Substitutions in a minibinder against the Polaromonas enamine deaminase RidA

Target, RidA from an unclassified Polaromonas: MQDLRWPSAAGGRSRVVARDAQVFAVANASDAGLDFAGQLAQTLAMLDAHLAHVGASRASLLSVQIFLTDFQHKPVLDAAWREWIGDDSATWPQRAVIGAQLDGGLLVEMVVTAFR

Starting minibinder, 92 residues: NEFRERDSGGGGGDRVIVRRPKFLKELIPLLKRLVKMVKDDTVADRIDAIILEAEEFGKVNVNAVLRLLPKVKDKKAKKLVEEIKKLVKAEL

Predicted structure:
């Protein structure tokens, strides 16, 4: 089975890559001028788009690393995450939330793996 | 205007969401040309995210574009930046 890639228009990297059943994706906001809730909503929407491009979905997620610039945002993250990931525990990925400096005004970034 | 929404709350600044197909068809190729001229990969990533919003979600926040364009420092992109700015400002 050939690799499926959605290259970034910026070059040198892909929005999402799939090889066989393995999926690797990164998601962040399109508008880094938004507040945390706005950036998070865009990040989750971008993640859905990247997964769908390779025939995957939220239910395909195995591992999610969430990078935050400020843990004061974690209550908002946790509430939105519970709503987004849903109530079917058979589909819940491993999840870690990690404090990190992010580039370009980003407040949150998600690095994920999935198995489609 | 059925293709334009204005939202002054919530998002860290005013949002003017434009969905007009003719505008998007004109803007997307310009952003794709711009991103290839940009040396600052942080800026290039933000341009790519806007391209994705336009292509996959059929919308652009024109104020987000206007906030991003000053960050493009590449001299060779100067004319293209002005062209994009003019196109986007016409939607305001």

The site comprised a target segment running from Trp6 to Arg15, loops around Ser30 and Asp103, and a helix bearing Ala45 and Ala49. The starting binder engaged it mainly through helix 2. Early in that helix, binder Asp41 and Asp45 formed salt bridges with target Arg13, and binder Asp48 with target Arg15. Further along, binder Leu52 and Glu56 lay against target Trp6, and binder Phe57 against the target helix. All structures and binding effects described here were computed, and would need confirmation by experiment.

Each mutant was made from, and compared with, the best design at that point, termed the parent.

1. Changing alanine 44 to phenylalanine and glutamate 53 to alanine was predicted to impair binding severely. Both positions lay in helix 2. Phe44 reached only target Ala10, as alanine had, while Ala53 kept little of the contact with target Ser30. Binder Val35 also parted from target Ala9 and Ala10, and binder Asp48 lost its hydrogen bond to target Ser8. The bulky ring may have displaced this loop, but the substitutions were not tested separately.

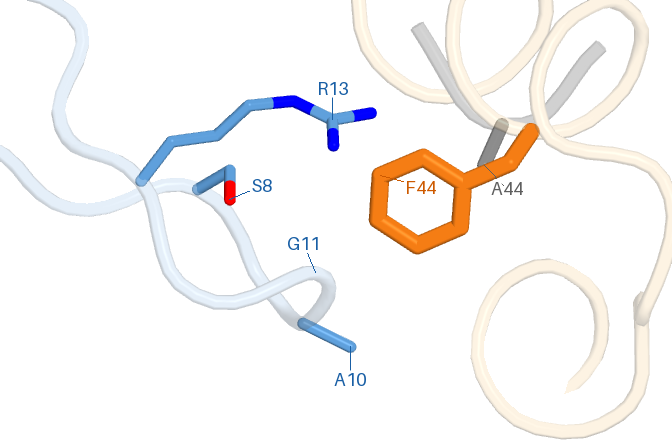
Alanine 44 to phenylalanine, with the old side chain gray, the new one orange, and target Ser8, Ala10, Gly11 and Arg13 blue. The close-ups each come from a single predicted structure, whose polar contacts are dashed; some don't hold up in repeat predictions, and the text doesn't count them.

2. The computed outcome of changing leucine 52 to phenylalanine was a gain in binding. Leucine, in helix 2, had touched target Trp6 and Arg15. The ring kept both and extended to target Met46, Ala49 and His50, although binder Phe57 lost contact with target Ala49. The larger, flat side chain apparently filled the space between the target's strands and helix more completely. This mutant became the parent.

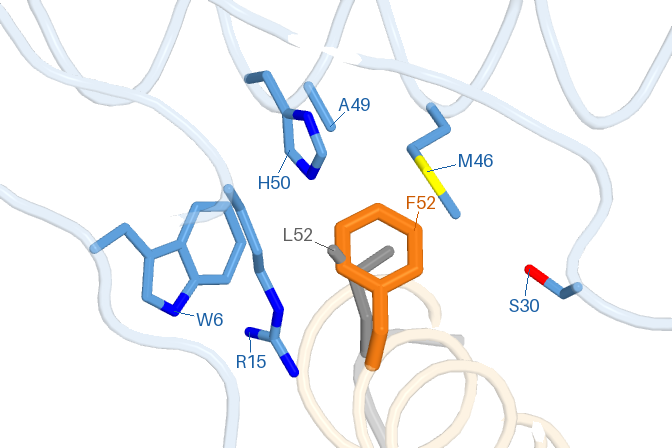
Leucine 52 to phenylalanine, with target Trp6, Arg15, Met46, Ala49 and His50.

3. When the binder took on arginine 15 to glutamine and aspartate 48 to histidine, its modelled engagement was greatly impaired. In strand 2, Gln15 still met target Leu34. His48 rested against target Ala9 and Ala10, without the aspartate's salt bridge to target Arg15 or its hydrogen bonds to Ser8 and the Ala9 backbone. Binder Asp41 also lost its pairing with target Arg13. Disruption of this polar network seemed the likelier cause, though neither substitution was isolated.

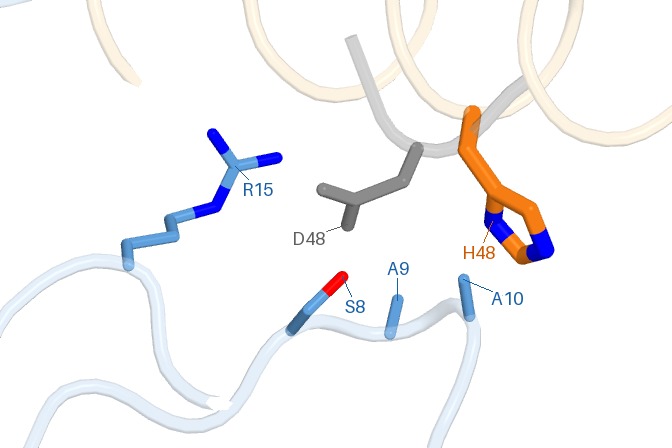
Aspartate 48 to histidine, with target Ser8, Ala9, Ala10 and Arg15.

4. With methionine 37 changed to lysine, the binder matched the parent in predicted binding. This helix 1 position made no lasting contact with the target in either form, which probably explained why a new charge was tolerated. The parent was retained.

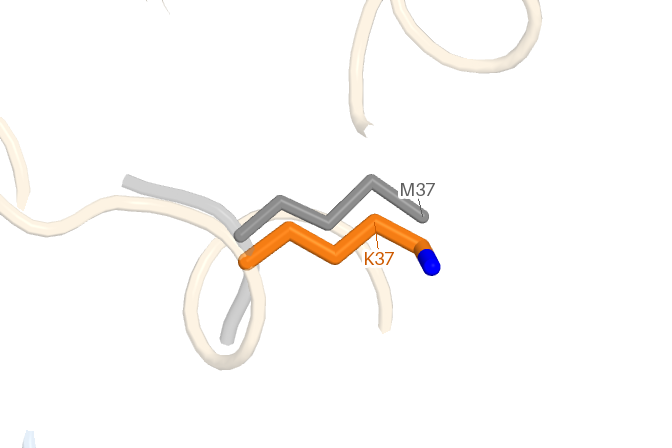
Methionine 37 to lysine, with no target residue near enough to draw.

5. The binder was modified by alanine 49 to serine and glutamate 53 to proline, and its computed affinity fell sharply. Ser49 stayed against target Ser30 and added a hydrogen bond through its own backbone, whereas Pro53 lost the hydrogen bond that glutamate made to Ser30 in the parent. Binder Phe57 also left target Ala45. Proline lacks a backbone amide hydrogen and may have distorted helix 2, although a contribution from the serine could not be excluded.

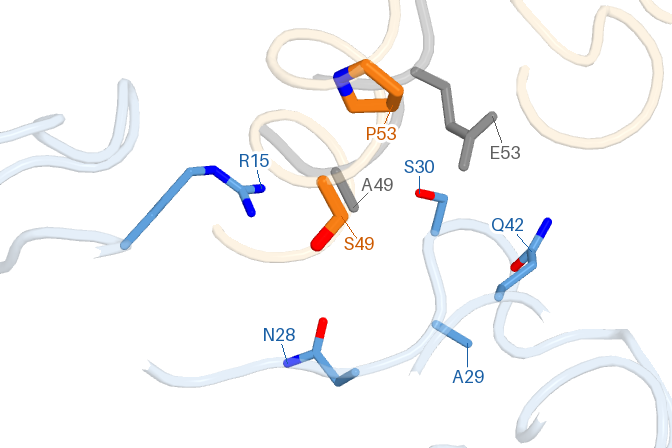
Alanine 49 to serine and glutamate 53 to proline, with target Arg15, Asn28, Ala29, Ser30 and Gln42.

6. The mutant combining glutamate 56 to valine and phenylalanine 57 to methionine was expected to bind more strongly than the parent. Late in helix 2, Val56 kept the contact with target Trp6, which binder Asp48 and Ile51 now also touched. Met57 reached target Ala45, Met46 and Ala49, where phenylalanine had met only Ala45. A nonpolar neighbour for the indole and a flexible chain along the target helix plausibly suited this hydrophobic patch. Both substitutions were carried forward with Phe52.

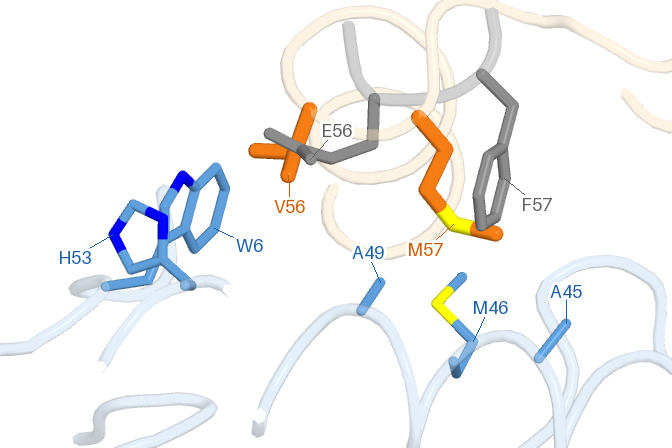
Glutamate 56 to valine and phenylalanine 57 to methionine, with target Trp6, Ala45, Met46, Ala49 and His53.

7. Changing aspartate 45 to glutamate made no appreciable difference to predicted binding. Either acid in helix 2 formed a salt bridge with target Arg13 while sitting near the like charge of target Asp103. The extra methylene seemingly left that balance of attraction and repulsion intact, and it was not adopted.

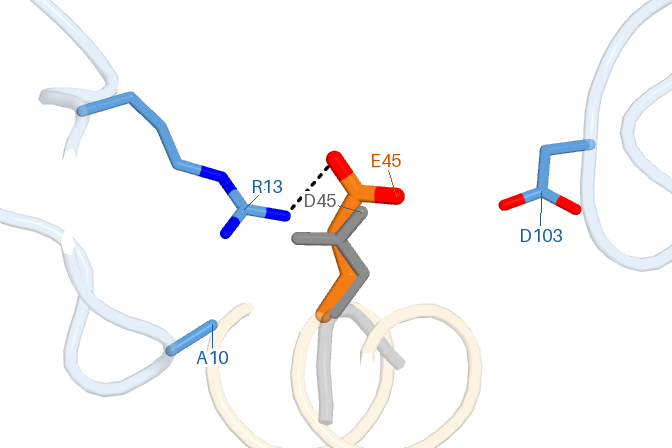
Aspartate 45 to glutamate, with target Ala10, Arg13 and Asp103.

8. The modelled outcome of changing glutamate 91 to glutamine was no real change in binding. Neither residue engaged the target from its place in helix 4. Binder Met57 lost contact with target Met46 at no evident cost, and the parent was kept.

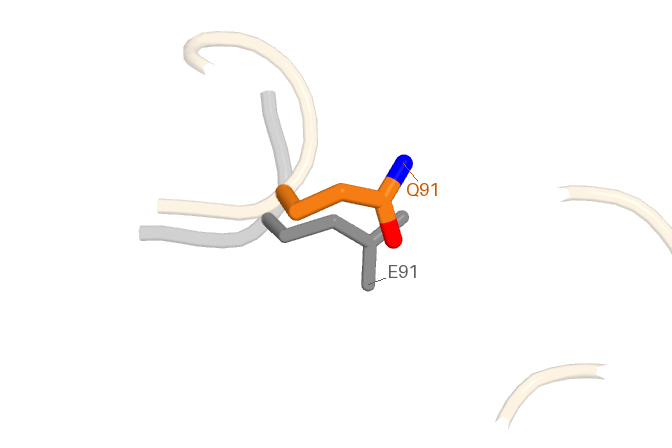
Glutamate 91 to glutamine, with no target residue within drawing range.

9. When glycine 9 was changed to serine, predicted engagement was preserved. The position lay in the binder's glycine-rich loop and had no persistent target partner before or after, so the added hydroxyl presumably had little to offer. Glycine was retained.

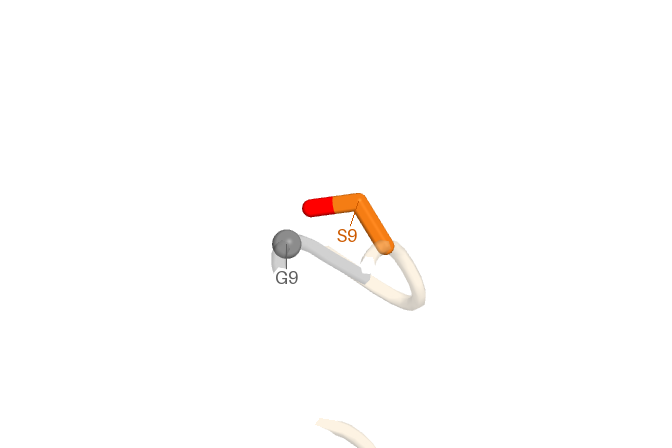
Glycine 9 to serine, with no target residue close enough to show.

10. With valine 56 changed to glutamate and methionine 57 to valine, the binder fell far short of the parent in computed binding. Glu56 still touched target Trp6, but binder Asp48 and Ile51 no longer did. Val57 gave up methionine's contacts with target Ala45, Met46 and Ala49. The short, branched chain probably could not span the gap to the target helix, and the charge beside Trp6 may have added to the loss.

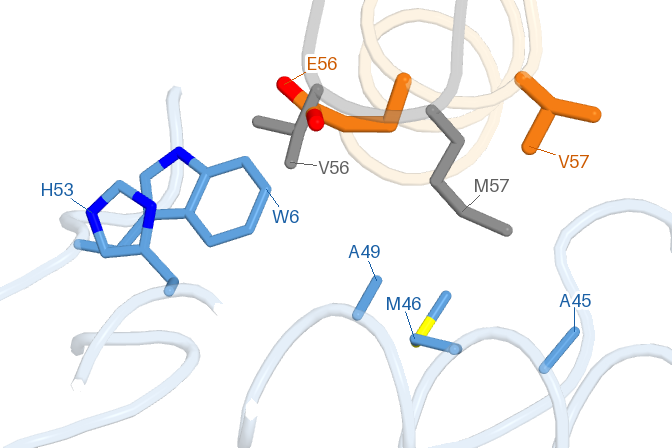
Valine 56 to glutamate and methionine 57 to valine, with target Trp6, Ala45, Met46, Ala49 and His53.

11. The binder was modified by glycine 12 to tyrosine, and its predicted affinity held steady. The loop glycine had grazed target Asp35, and tyrosine only brushed target Leu34 and Asp35. The ring apparently found nowhere to bury itself, and the parent stood.

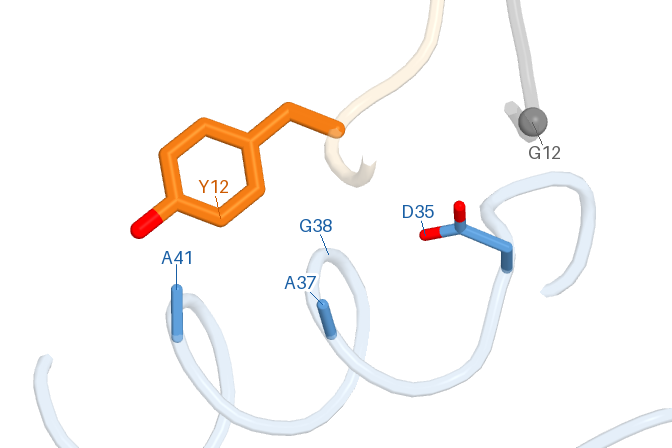
Glycine 12 to tyrosine, with the old binder laid onto the new pose, beside target Asp35, Ala37, Gly38 and Ala41.

12. The glutamate 53 to phenylalanine mutant was expected to bind far more weakly than the parent. The ring lay against target Ser30, Gln42 and Met46, but the hydrogen bond to Ser30 was gone, and binder Asp48 and Ile51 left target Trp6. This partly polar spot appeared to favor a hydrogen-bond acceptor over hydrophobic bulk. That reading also fitted mutants 1 and 5, in which Glu53 was replaced alongside another residue.

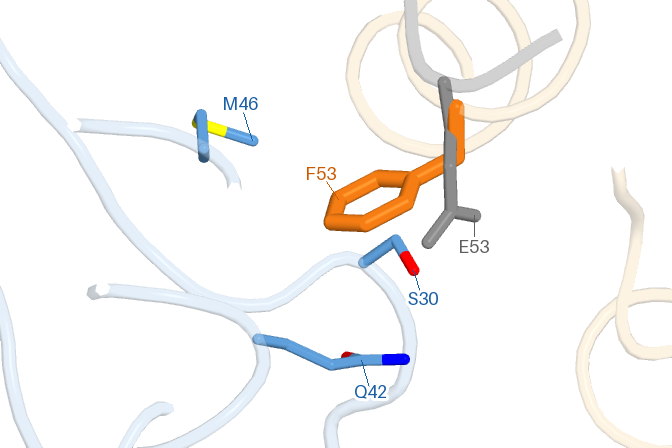
Glutamate 53 to phenylalanine, with target Ser30, Gln42 and Met46.

13. Changing lysine 22 to glutamate left modelled binding essentially unaltered. The charge reversal fell in helix 1, at a position without sustained target contact. A backbone hydrogen bond appeared between binder Gly11 and target Gly38 but brought no discernible benefit, and the substitution was not kept.

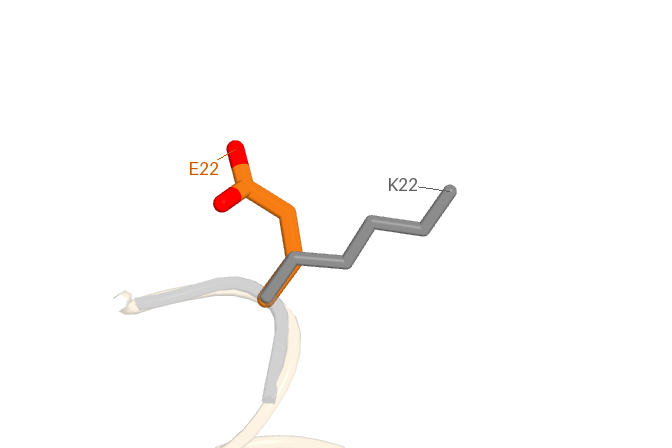
Lysine 22 to glutamate, with no target residue near enough to appear.

14. The predicted outcome of changing glycine 12 to alanine and glutamate 91 to glutamine was no real change in binding. Ala12 skimmed target Leu34 and Asp35, and Gln91 remained out of contact. This agreed with the tolerance seen in mutants 8 and 11, and the parent was unchanged.

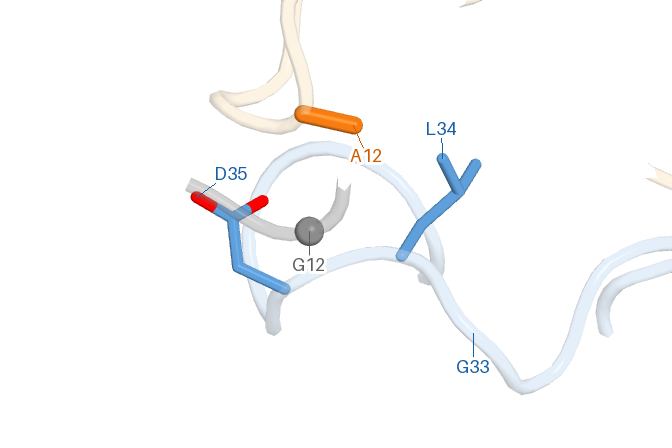
Glycine 12 to alanine, with target Gly33, Leu34 and Asp35.

15. When the binder took on valine 56 to glutamate alone, its computed engagement was impaired. Both residues touched target Trp6, but with glutamate, binder Asp48 and Ile51 lost contact with that ring. A carboxylate was probably a poorer neighbour for the indole than a nonpolar group. The loss was smaller than in mutant 10, implying that replacing Met57 had carried its own cost there.

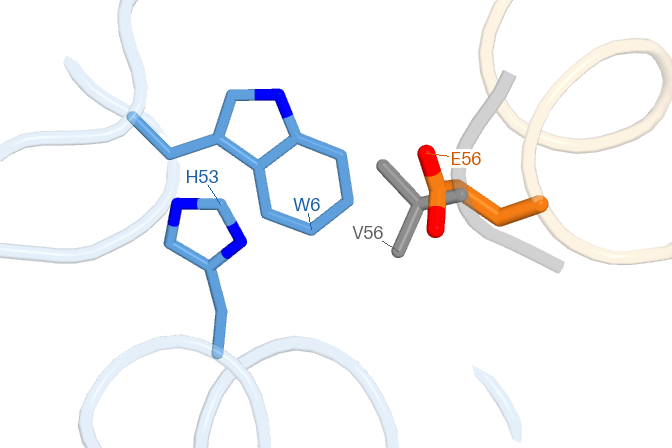
Valine 56 to glutamate, with target Trp6 and His53.

16. With phenylalanine 52 changed to methionine, the binder was predicted to underperform the parent by a wide margin. Methionine retained target Trp6, Arg15 and Met46 as neighbours but did not reach target Ala49 or His50. Hydrophobicity alone thus seemed insufficient, and the breadth and rigidity of the ring probably mattered.

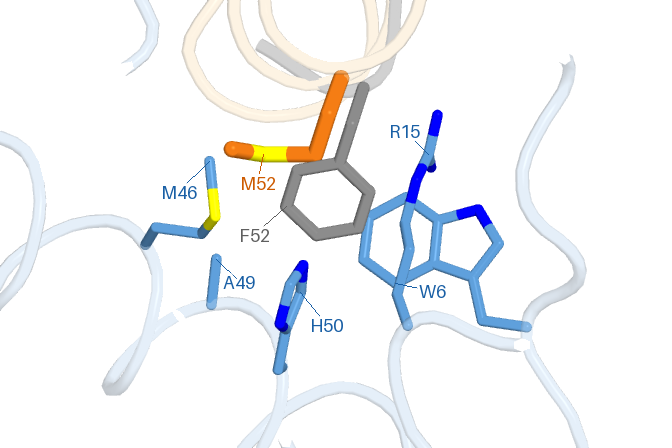
Phenylalanine 52 to methionine, with target Trp6, Arg15, Met46, Ala49 and His50.

17. The binder was modified by valine 56 to phenylalanine, and its modelled affinity stayed level. The ring kept target Trp6 and added target Ala49, Ala52 and His53. Meanwhile, binder Glu55 replaced Asp48 and Ile51 against Trp6, and binder Met57 left target Met46. These gains and losses may have cancelled, and valine was retained.

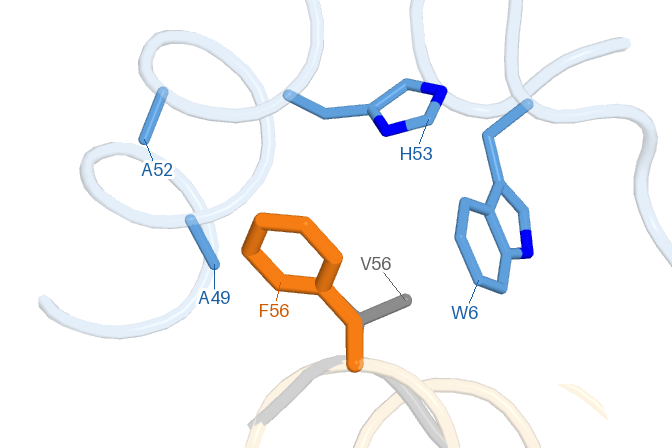
Valine 56 to phenylalanine, with target Trp6, Ala49, Ala52 and His53.

18. The mutant combining glycine 13 to glutamate and phenylalanine 52 to leucine was expected to bind much more weakly than the parent. Glu13, in the loop, made glancing contact with target Gly33 and Leu34, where glycine had no regular partner. Leu52 kept target Trp6, Arg15 and His50 but lost Met46 and Ala49. Mutants 2 and 16 pointed to removal of the ring as the likely cause, although Glu13 was not tested alone.

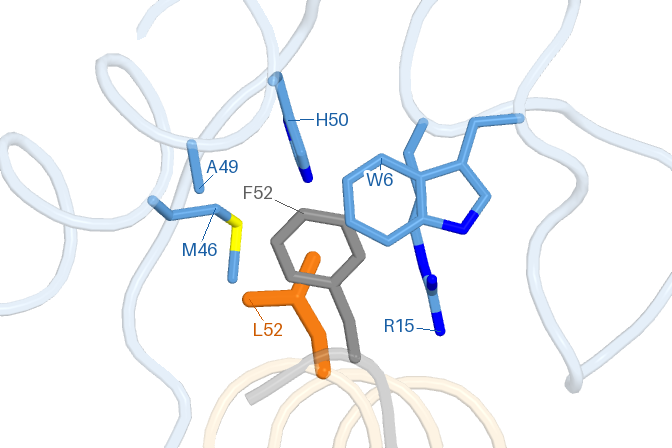
Phenylalanine 52 to leucine, with target Trp6, Arg15, Met46, Ala49 and His50.

19. When arginine 46 was changed to tyrosine, predicted engagement was maintained. Both side chains reached from helix 2 to target Leu106. Tyrosine exchanged a hydrogen bond to the backbone of target Ala29 for one to that of Gly104, and also touched target Ser30 and Ala32. Contacts around target Trp6 and Met46 shifted as in mutant 17. The trade appeared even, and the parent was kept.

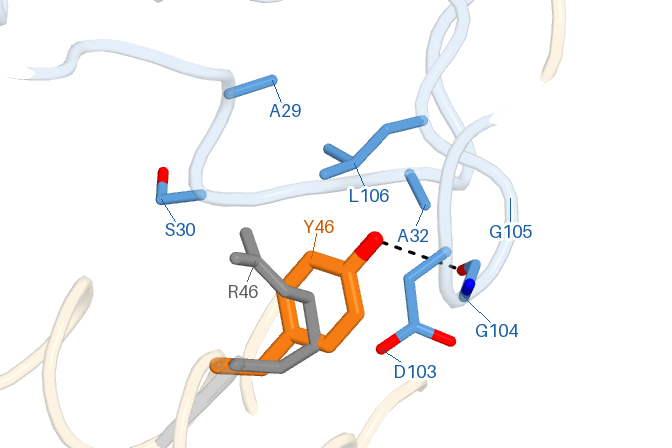
Arginine 46 to tyrosine, with target Ala29, Ser30, Ala32, Gly104 and Leu106.

The best design overall was mutant 6, which carried leucine 52 to phenylalanine, glutamate 56 to valine and phenylalanine 57 to methionine. Its interface was modelled with confidence, and it was predicted to bind far better than the starting design.

Final sequence: NEFRERDSGGGGGDRVIVRRPKFLKELIPLLKRLVKMVKDDTVADRIDAIIFEAEVMGKVNVNAVLRLLPKVKDKKAKKLVEEIKKLVKAEL

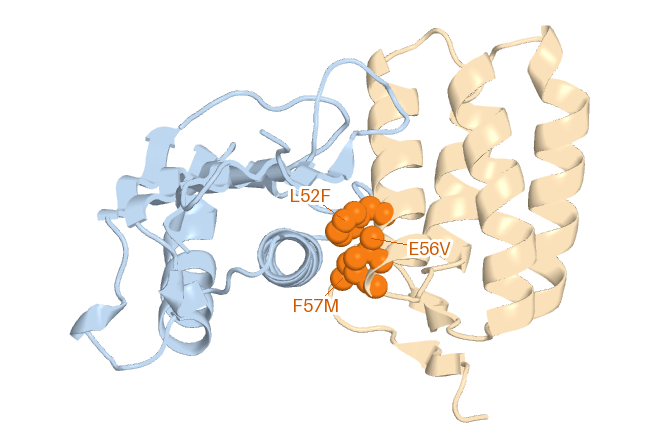
The final complex, with the target pale blue, the binder pale orange and the side chains that differ from the start as orange spheres.

The predictions favored a binder helix that was acidic at one end and hydrophobic at the other. Against target Trp6 and the adjoining helix, they preferred an aromatic ring at binder position 52, a nonpolar residue at 56 (valine or phenylalanine) and a long, flexible methionine at 57. The polar contacts they favored were an acid of either length at binder position 45 facing target Arg13, binder Glu53 hydrogen-bonded to target Ser30 and, on the evidence of a double mutant, binder Asp48 paired with target Arg15. Binder position 46 accepted arginine or tyrosine, and the substitutions at 9, 12, 22, 37 and 91 offered nothing.

The predictions disfavored leucine or methionine at 52, phenylalanine at 53, glutamate at 56 and valine at 57. Phenylalanine at 44, histidine at 48 and alanine or proline at 53 were also suspect, although each was seen only with another substitution. Added bulk was predicted to help at 52, but at 46, 53 and 56 it widened contact without improving computed binding.